Substitutions in a nanobody designed against toluene monooxygenase

Target, a bacterial toluene monooxygenase (possibly a single domain of it): MMSEEVAGVYDRVGPVLQAGTVTNAIIAAIKDLNKDVMVVDRGAYVRVLVPQCCVVTRSAIEKHLGRPFRFPGELETVMSAFKGSLQLNQEDAAWRFAVRTRKSG

Starting nanobody, numbered sequentially along the chain: QVQLVESGGGLVQAGGSLRLSCAASGISFRSYTVAWYRQDPGKQRALVARIMSSGHTYYDDSVKGRFTISRDNAKNTVHLQMNSLKPEDTAVYYCNALNVDYFESYWGQGTQVTVSS

Predicted starting complex, target first:
Amino acid sequence: MMSEEVAGVYDRVGPVLQAGTVTNAIIAAIKDLNKDVMVVDRGAYVRVLVPQCCVVTRSAIEKHLGRPFRFPGELETVMSAFKGSLQLNQEDAAWRFAVRTRKSG
Amino acid sequence: QVQLVESGGGLVQAGGSLRLSCAASGISFRSYTVAWYRQDPGKQRALVARIMSSGHTYYDDSVKGRFTISRDNAKNTVHLQMNSLKPEDTAVYYCNALNVDYFESYWGQGTQVTVSS
């Protein structure tokens, strides 16, 4: 059985976002709503990782952006990739770990 | 080494269709986000459509309902089906593949699409 620490390393989830003003608001919203947020800035792209589950809401993004935010469309425009299983609706997004592995054969 | 090769471009009349293909060697598309970009002279490349390794897709508003991106991991290819083409769709189209773990991307050399009135 893997230790809890090792499982924690494999269980980080979240989006890869194109750098820019919208992304800055999304990152701020993620920091408001999640614990232990890791941000890896690679210039043109920013990877955001949260243990187990990363969540963000339209309202949290709008708080930081200072304008209405078209959710999920504007999120999808800047999200180049993600880690985990994405659940997405008109009000929030969640990236989750521990979804079962793909069936073999 | 890694190569992305686009094909399927050409000259077509307005209202017509083209199917662009992007074939990869040196990498397996299975783990990549693959996208089609277009470039007009003197402008930066603009995102047209994206398909993630998960199968999630995105389309620019100008092409929704007309273009469809798809992936065939077994053949290591990604396609852009372009229907109801308009003269404003004229551009060079590029395939891009992004490795989400290393933030490395690869570009093809592009394929010209020309839509005449």

All structures and effects here were computed rather than measured, with each outcome resting on the score a structure prediction model gave the interface.

1. S54→Y, in CDR2, ranked worse than the starting nanobody, which remained the working design. The small serine had rested against the target's F82. Tyrosine could in principle stack with that ring, but the model could not place the mutant on the target with confidence. The much larger side chain may have been hard to accommodate in this arrangement of the loop.

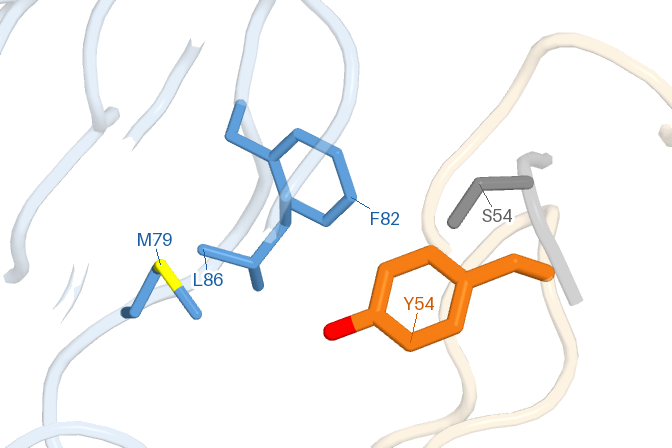
S54→Y near the target's M79, F82 and L86, with the old side chain in gray, the new one in orange and target residues in blue. Dashes in these pictures mark polar contacts in a single prediction; the text goes by what most predictions agree on, which may be fewer bonds.

2. R50→H, also in CDR2, reduced predicted binding. The arginine had hydrogen-bonded to the backbone of the target's E76 and M79 while lying against S80, and no reliable binding mode emerged without it. Arginine is long and can donate hydrogen bonds to several backbone carbonyls at once. Histidine is shorter and mostly neutral, so it probably could not bridge the same stretch.

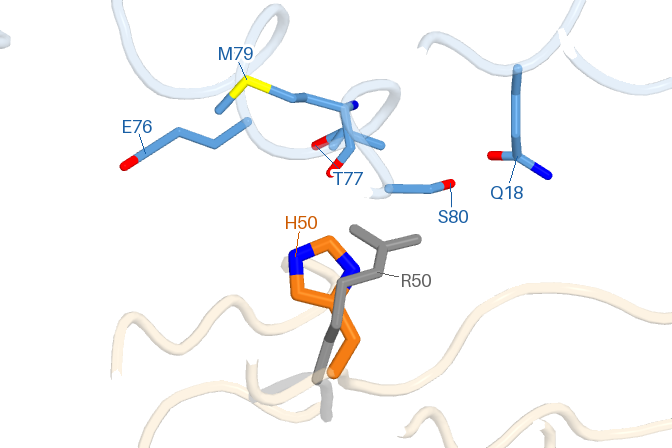
R50→H beside the target's Q18, E76, T77, M79 and S80.

3. The CDR2 mutant Y58→L was inferior by the score. The tyrosine had lain against the target's E76 and T77, both helical residues, and made a hydrogen bond to T77. With leucine, the placement of the nanobody became uncertain. This substitution removed both the flat ring and the hydroxyl, so by itself it could not show which mattered.

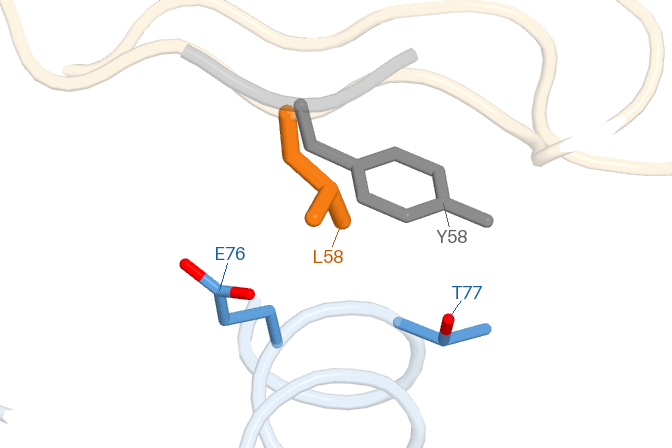
Y58→L next to the target's E76 and T77.

4. T33→R in CDR1, combined with F103→I in CDR3, ranked worse. T33 had hydrogen-bonded to the backbone of the target's S80, while F103 had spread across the target's V16, R42, Y45 and R47. The mutant gave no dependable complex. Arginine is far longer than threonine, and isoleucine lacks the aromatic face that suits tyrosine and arginine neighbors, so either substitution could have been responsible.

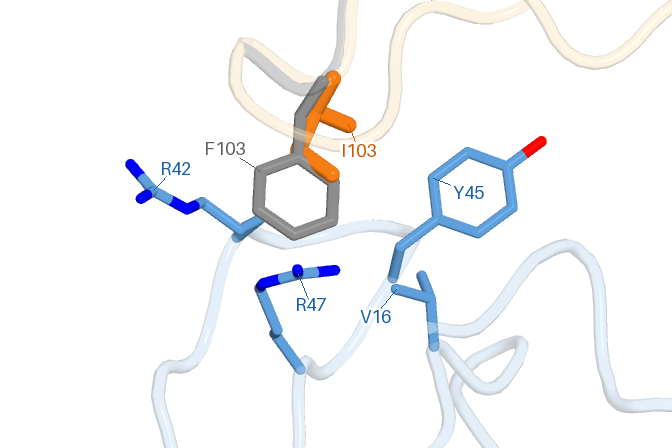
F103→I among the target's V16, R42, Y45 and R47.

5. With T33→W alone, predicted binding was again reduced. Tryptophan replaced the small polar side chain at the target's S80 backbone with a bulky double ring, and the model no longer settled on a pose. A residue that sits close to the target's main chain may have little room to grow, and the threonine hydroxyl was gone as well.

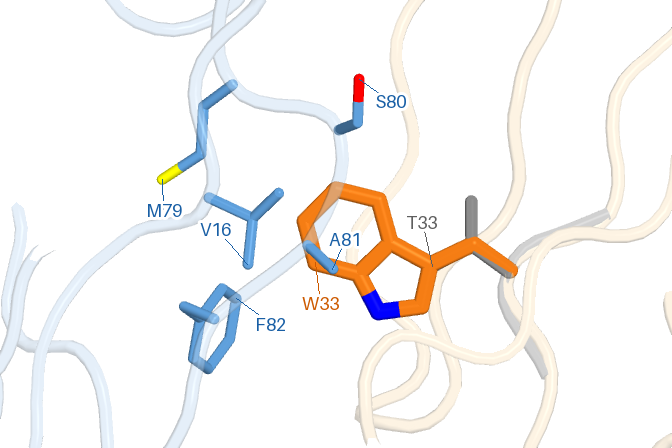
T33→W, laid onto the earlier design's pose, near the target's V16, M79, S80, A81 and F82.

6. L98→G, in CDR3, proved inferior by the score. The leucine had only grazed the target's Y45 and S80, yet the glycine mutant could not be docked convincingly. Such light contacts hardly explained the result. One possibility is that leucine helped shape CDR3, whereas glycine left a gap and made the loop more flexible.

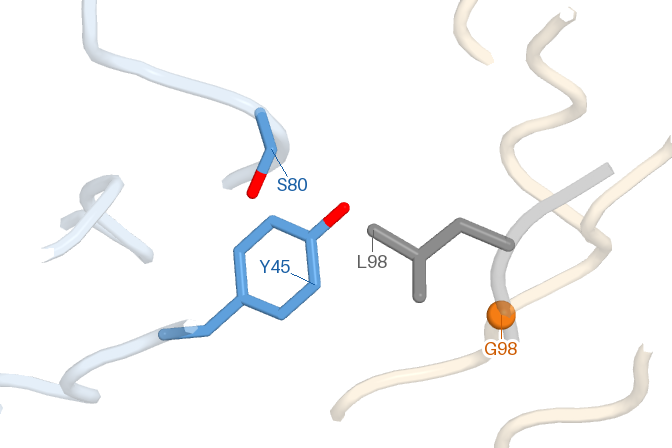
L98→G with the target's Y45 and S80.

7. M52→K in CDR2 together with V100→A in CDR3 ranked worse. M52 had nestled against the target's M79, A81 and F82. V100 had touched the target's A81 and used its own backbone to hydrogen-bond to the target's R47. The mutant's pose was uncertain. Lysine brought a charge to a nonpolar patch, while alanine could still offer a backbone hydrogen bond but had less surface for packing. Their effects could not be separated.

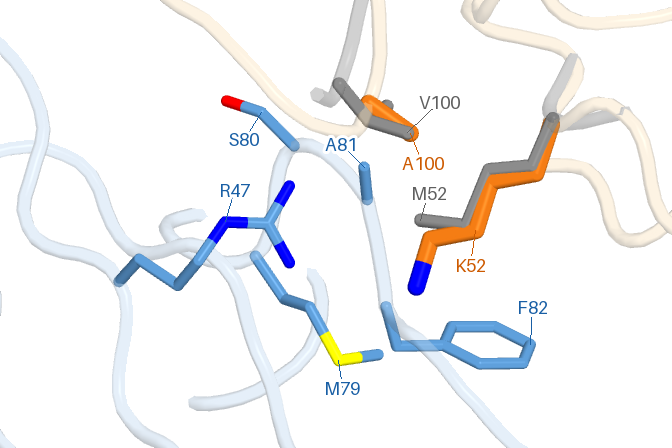
M52→K and V100→A, laid onto the earlier design's pose, beside the target's R47, M79, S80, A81 and F82.

8. Predicted binding was reduced by the pair R50→I in CDR2 and D101→N in CDR3, and no trustworthy complex was found. An isoleucine side chain cannot make the hydrogen bonds that R50 had formed with the backbone of the target's E76 and M79. Asparagine removed a negative charge near the target's R47, although D101 had only brushed that residue. The result was consistent with the loss after R50→H, but D101→N may also have contributed.

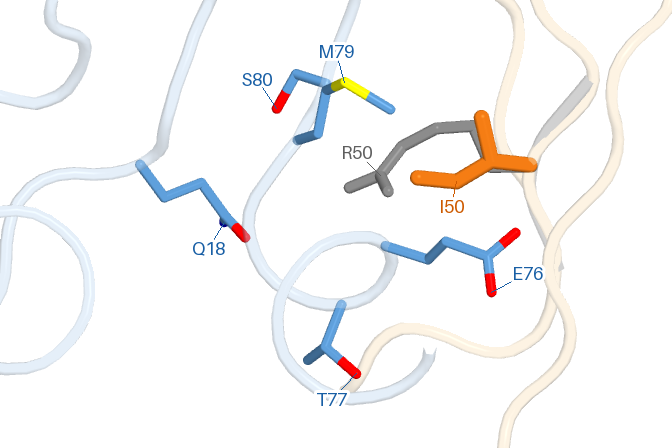
R50→I, laid onto the earlier design's pose, near the target's Q18, E76, T77, M79 and S80.

9. Y58→R was inferior by the score, leaving the starting nanobody as the working design. Arginine might have paired with the target's E76 or replaced the tyrosine's hydrogen bond to T77, but the prediction produced no convincing arrangement. As with leucine, the ring that had covered those residues was missing, and a flexible, charged side chain apparently did not make up for it.

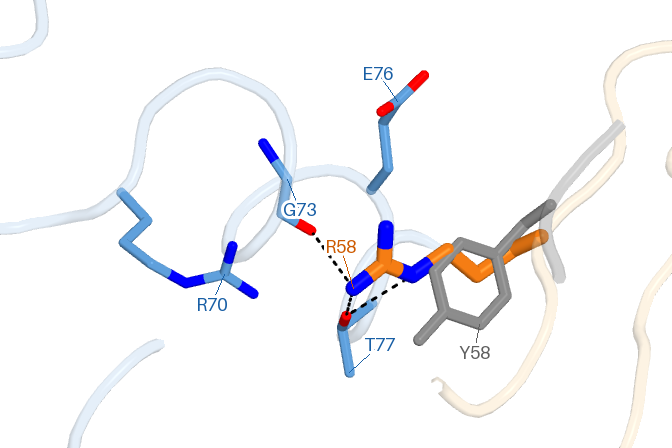
Y58→R alongside the target's R70, G73, E76 and T77.

10. Y58→F ranked better and became the working design. Phenylalanine kept the packing against the target's E76 and T77 while giving up the hydrogen bond to T77. Read alongside the leucine and arginine mutants, this suggested that the aromatic ring was the useful part of the tyrosine. The contacts did not show why losing the hydroxyl helped, though a polar group at an interface does not always repay the cost of shedding its water.

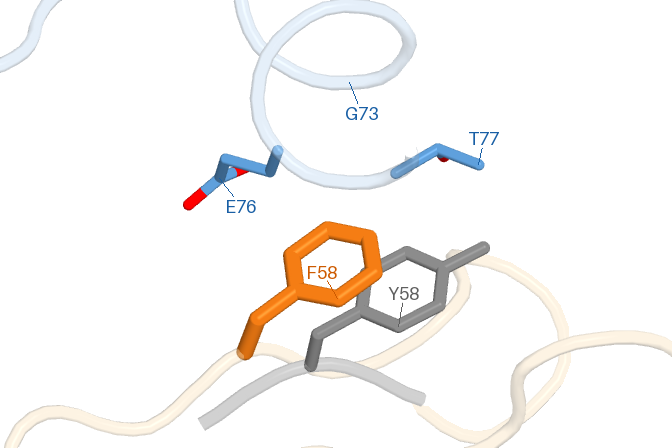
Y58→F against the target's G73, E76 and T77.

11. H56→Y, made in CDR2 on top of Y58→F, improved predicted binding by a large margin and was carried forward. Histidine had touched only the target's F82. Tyrosine kept that contact, extended the packing to the target's L86 and added a hydrogen bond to E76. It seemed well matched to this mixed surface, with a larger ring for the hydrophobic strand residues and a hydroxyl that could reach the acidic residue on the helix.

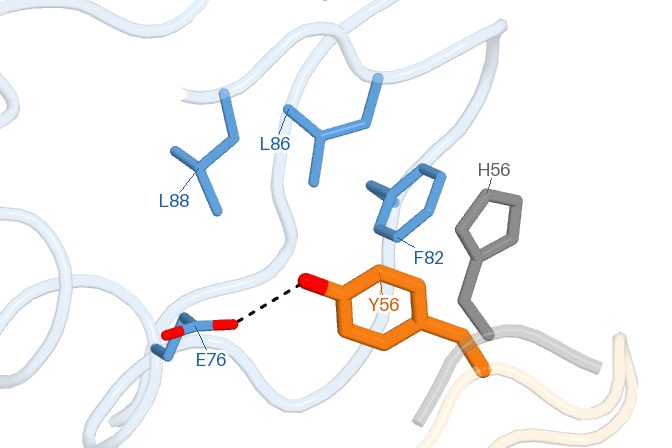
H56→Y among the target's E76, F82, L86 and L88.

12. The double mutant with R30→S in CDR1 and S105→E in CDR3 was superior by the score, and both substitutions joined the working design. Position 30 had no persistent contact with the target before or after. S105 had none either, but the longer glutamate lay against the target's Y45 and hydrogen-bonded to it, a natural pairing for a carboxylate and a tyrosine hydroxyl. That contact was a plausible source of the gain. However, neither substitution was tested alone, and both made the nanobody's net charge more negative.

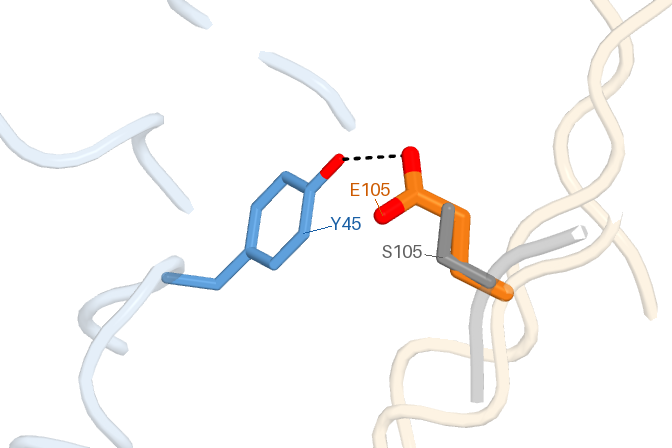
S105→E next to the target's Y45.

13. S54→L in CDR2 with F103→H in CDR3 ranked far worse than the working design. By this stage S54 had no lasting target contact, and leucine made none either. Histidine kept the packing that F103 had with the target's R42 and Y45 and added hydrogen bonds to both, while the nanobody's V100 gained a contact with Y45. Meanwhile, E105 lost both its hydrogen bond and its packing with Y45. The new polar contacts may have displaced a more useful one, although a bulkier residue at 54 could also have hurt.

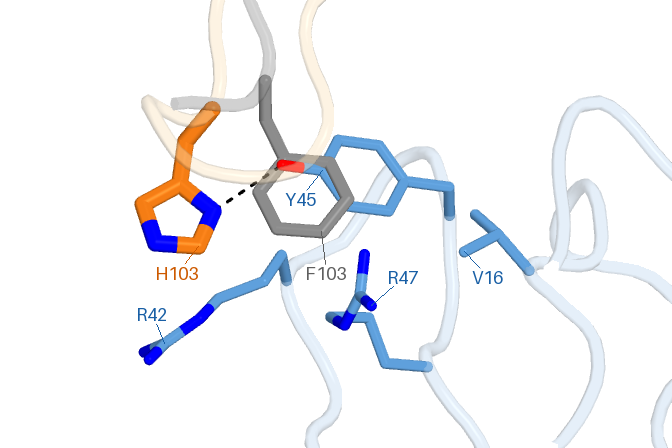
F103→H near the target's V16, R42, Y45 and R47.

14. S54→T left predicted binding essentially unchanged, so the working design kept its serine. Neither residue engaged the target consistently. Threonine is small and retains a hydroxyl, and its extra methyl group was evidently tolerated. Given the tyrosine and leucine mutants, a small polar residue looked like the safer choice here, perhaps for the sake of the loop's shape.

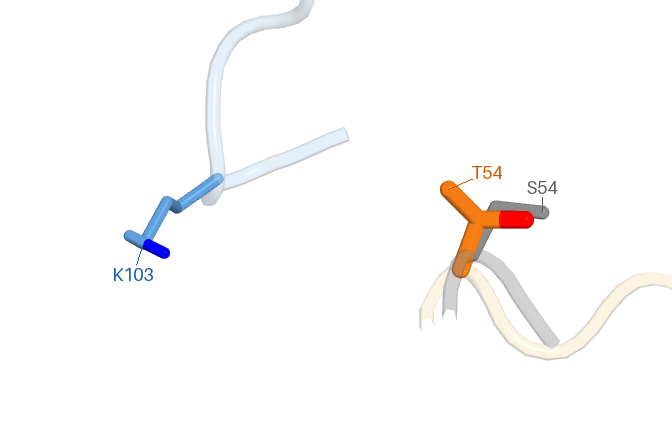
S54→T with the target's K103.

15. T33→I was far inferior by the score. The working design had the threonine's hydrogen bond to the backbone of the target's S80, whereas the mutant had no well-defined pose. Isoleucine is branched like threonine and only modestly larger, but it has no hydroxyl. This made bulk alone a less likely explanation for the earlier losses at 33 and pointed to the short, well-placed hydrogen bond.

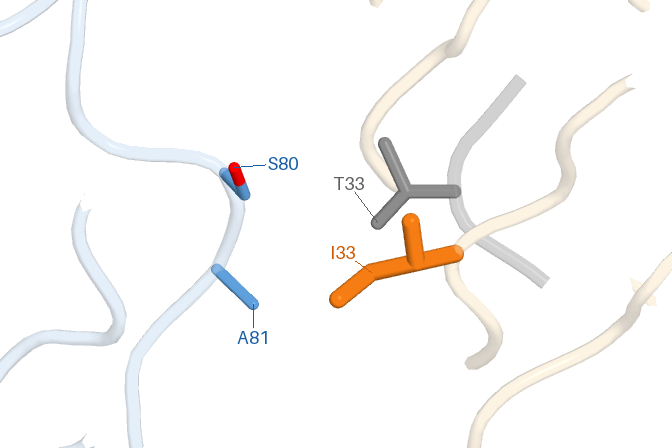
T33→I beside the target's S80 and A81.

16. M52→F sharply reduced predicted binding and was not kept. Methionine had fitted along the target's M79, S80, A81 and F82, but phenylalanine reached only A81 and F82. Elsewhere, the nanobody's L98 gained a contact with S80, while hydrogen bonds were lost between framework Y37 and the target's Q18, and between R50 and the backbone of the target's T77. The rigid ring probably could not follow the surface as methionine had, and may have shifted the nanobody. Together with the lysine mutant, this suggested a need for a side chain both flexible and nonpolar.

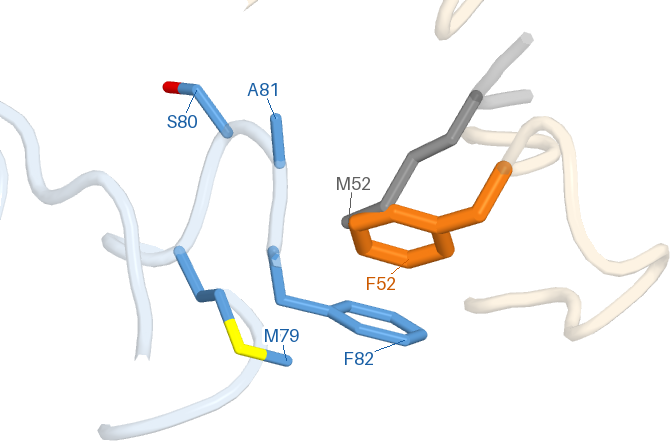
M52→F against the target's M79, S80, A81 and F82.

The best design overall was the one from mutant 12, carrying R30→S, H56→Y, Y58→F and S105→E. It ranked far better than the starting nanobody, and its interface was predicted with confidence.

Final sequence: QVQLVESGGGLVQAGGSLRLSCAASGISFSSYTVAWYRQDPGKQRALVARIMSSGYTFYDDSVKGRFTISRDNAKNTVHLQMNSLKPEDTAVYYCNALNVDYFEEYWGQGTQVTVSS

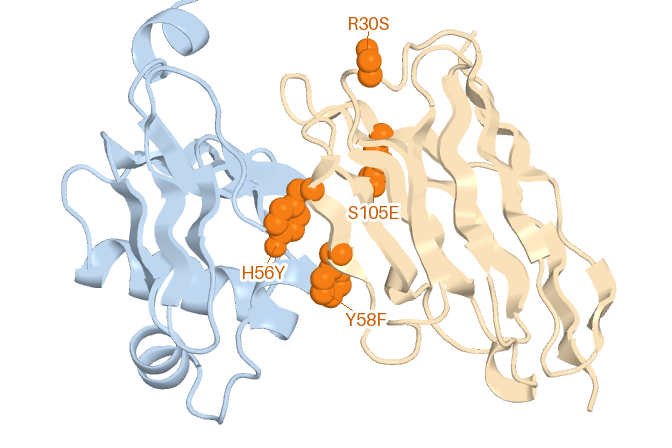
The whole final complex, with the target in pale blue, the nanobody in pale orange and the side chains that differ from the start as orange spheres.

Against this target, the predictions favored a binder that gripped the stretch from E76 to F82 through both its backbone and its side chains. The nanobody's T33 supplied a short hydroxyl side chain for the S80 backbone, and R50 a long donor for the backbone of E76, T77 and M79. Flexible, nonpolar M52 covered the target from M79 to F82. Aromatic rings suited the neighboring positions, with phenylalanine at 58 over the target's E76 and T77, and tyrosine at 56 packing against F82 and L86 while bonding to E76.

In CDR3, the favored design combined hydrophobic packing with acidic side chains. L98 met the target's Y45, V100 met V16 and A81, and F103 lay against R42 and Y45. D101 formed a salt bridge with the target's R47, and E105 bonded to Y45. Positions 100, 101, 103 and 105 were only changed in pairs with other substitutions, so their individual preferences were less certain. From the framework, Y37 bonded to the target's Q18, L47 touched T77 and D61 paired with R70, though none was varied.

The predictions argued against replacing T33 or R50, putting a rigid ring at 52, removing the ring at 58, adding much bulk at 54 or cutting L98 back to glycine. They also gave no reason to chase hydrogen bonds for their own sake, since position 58 did better without one and the mutant that gained them at 103 ranked far worse.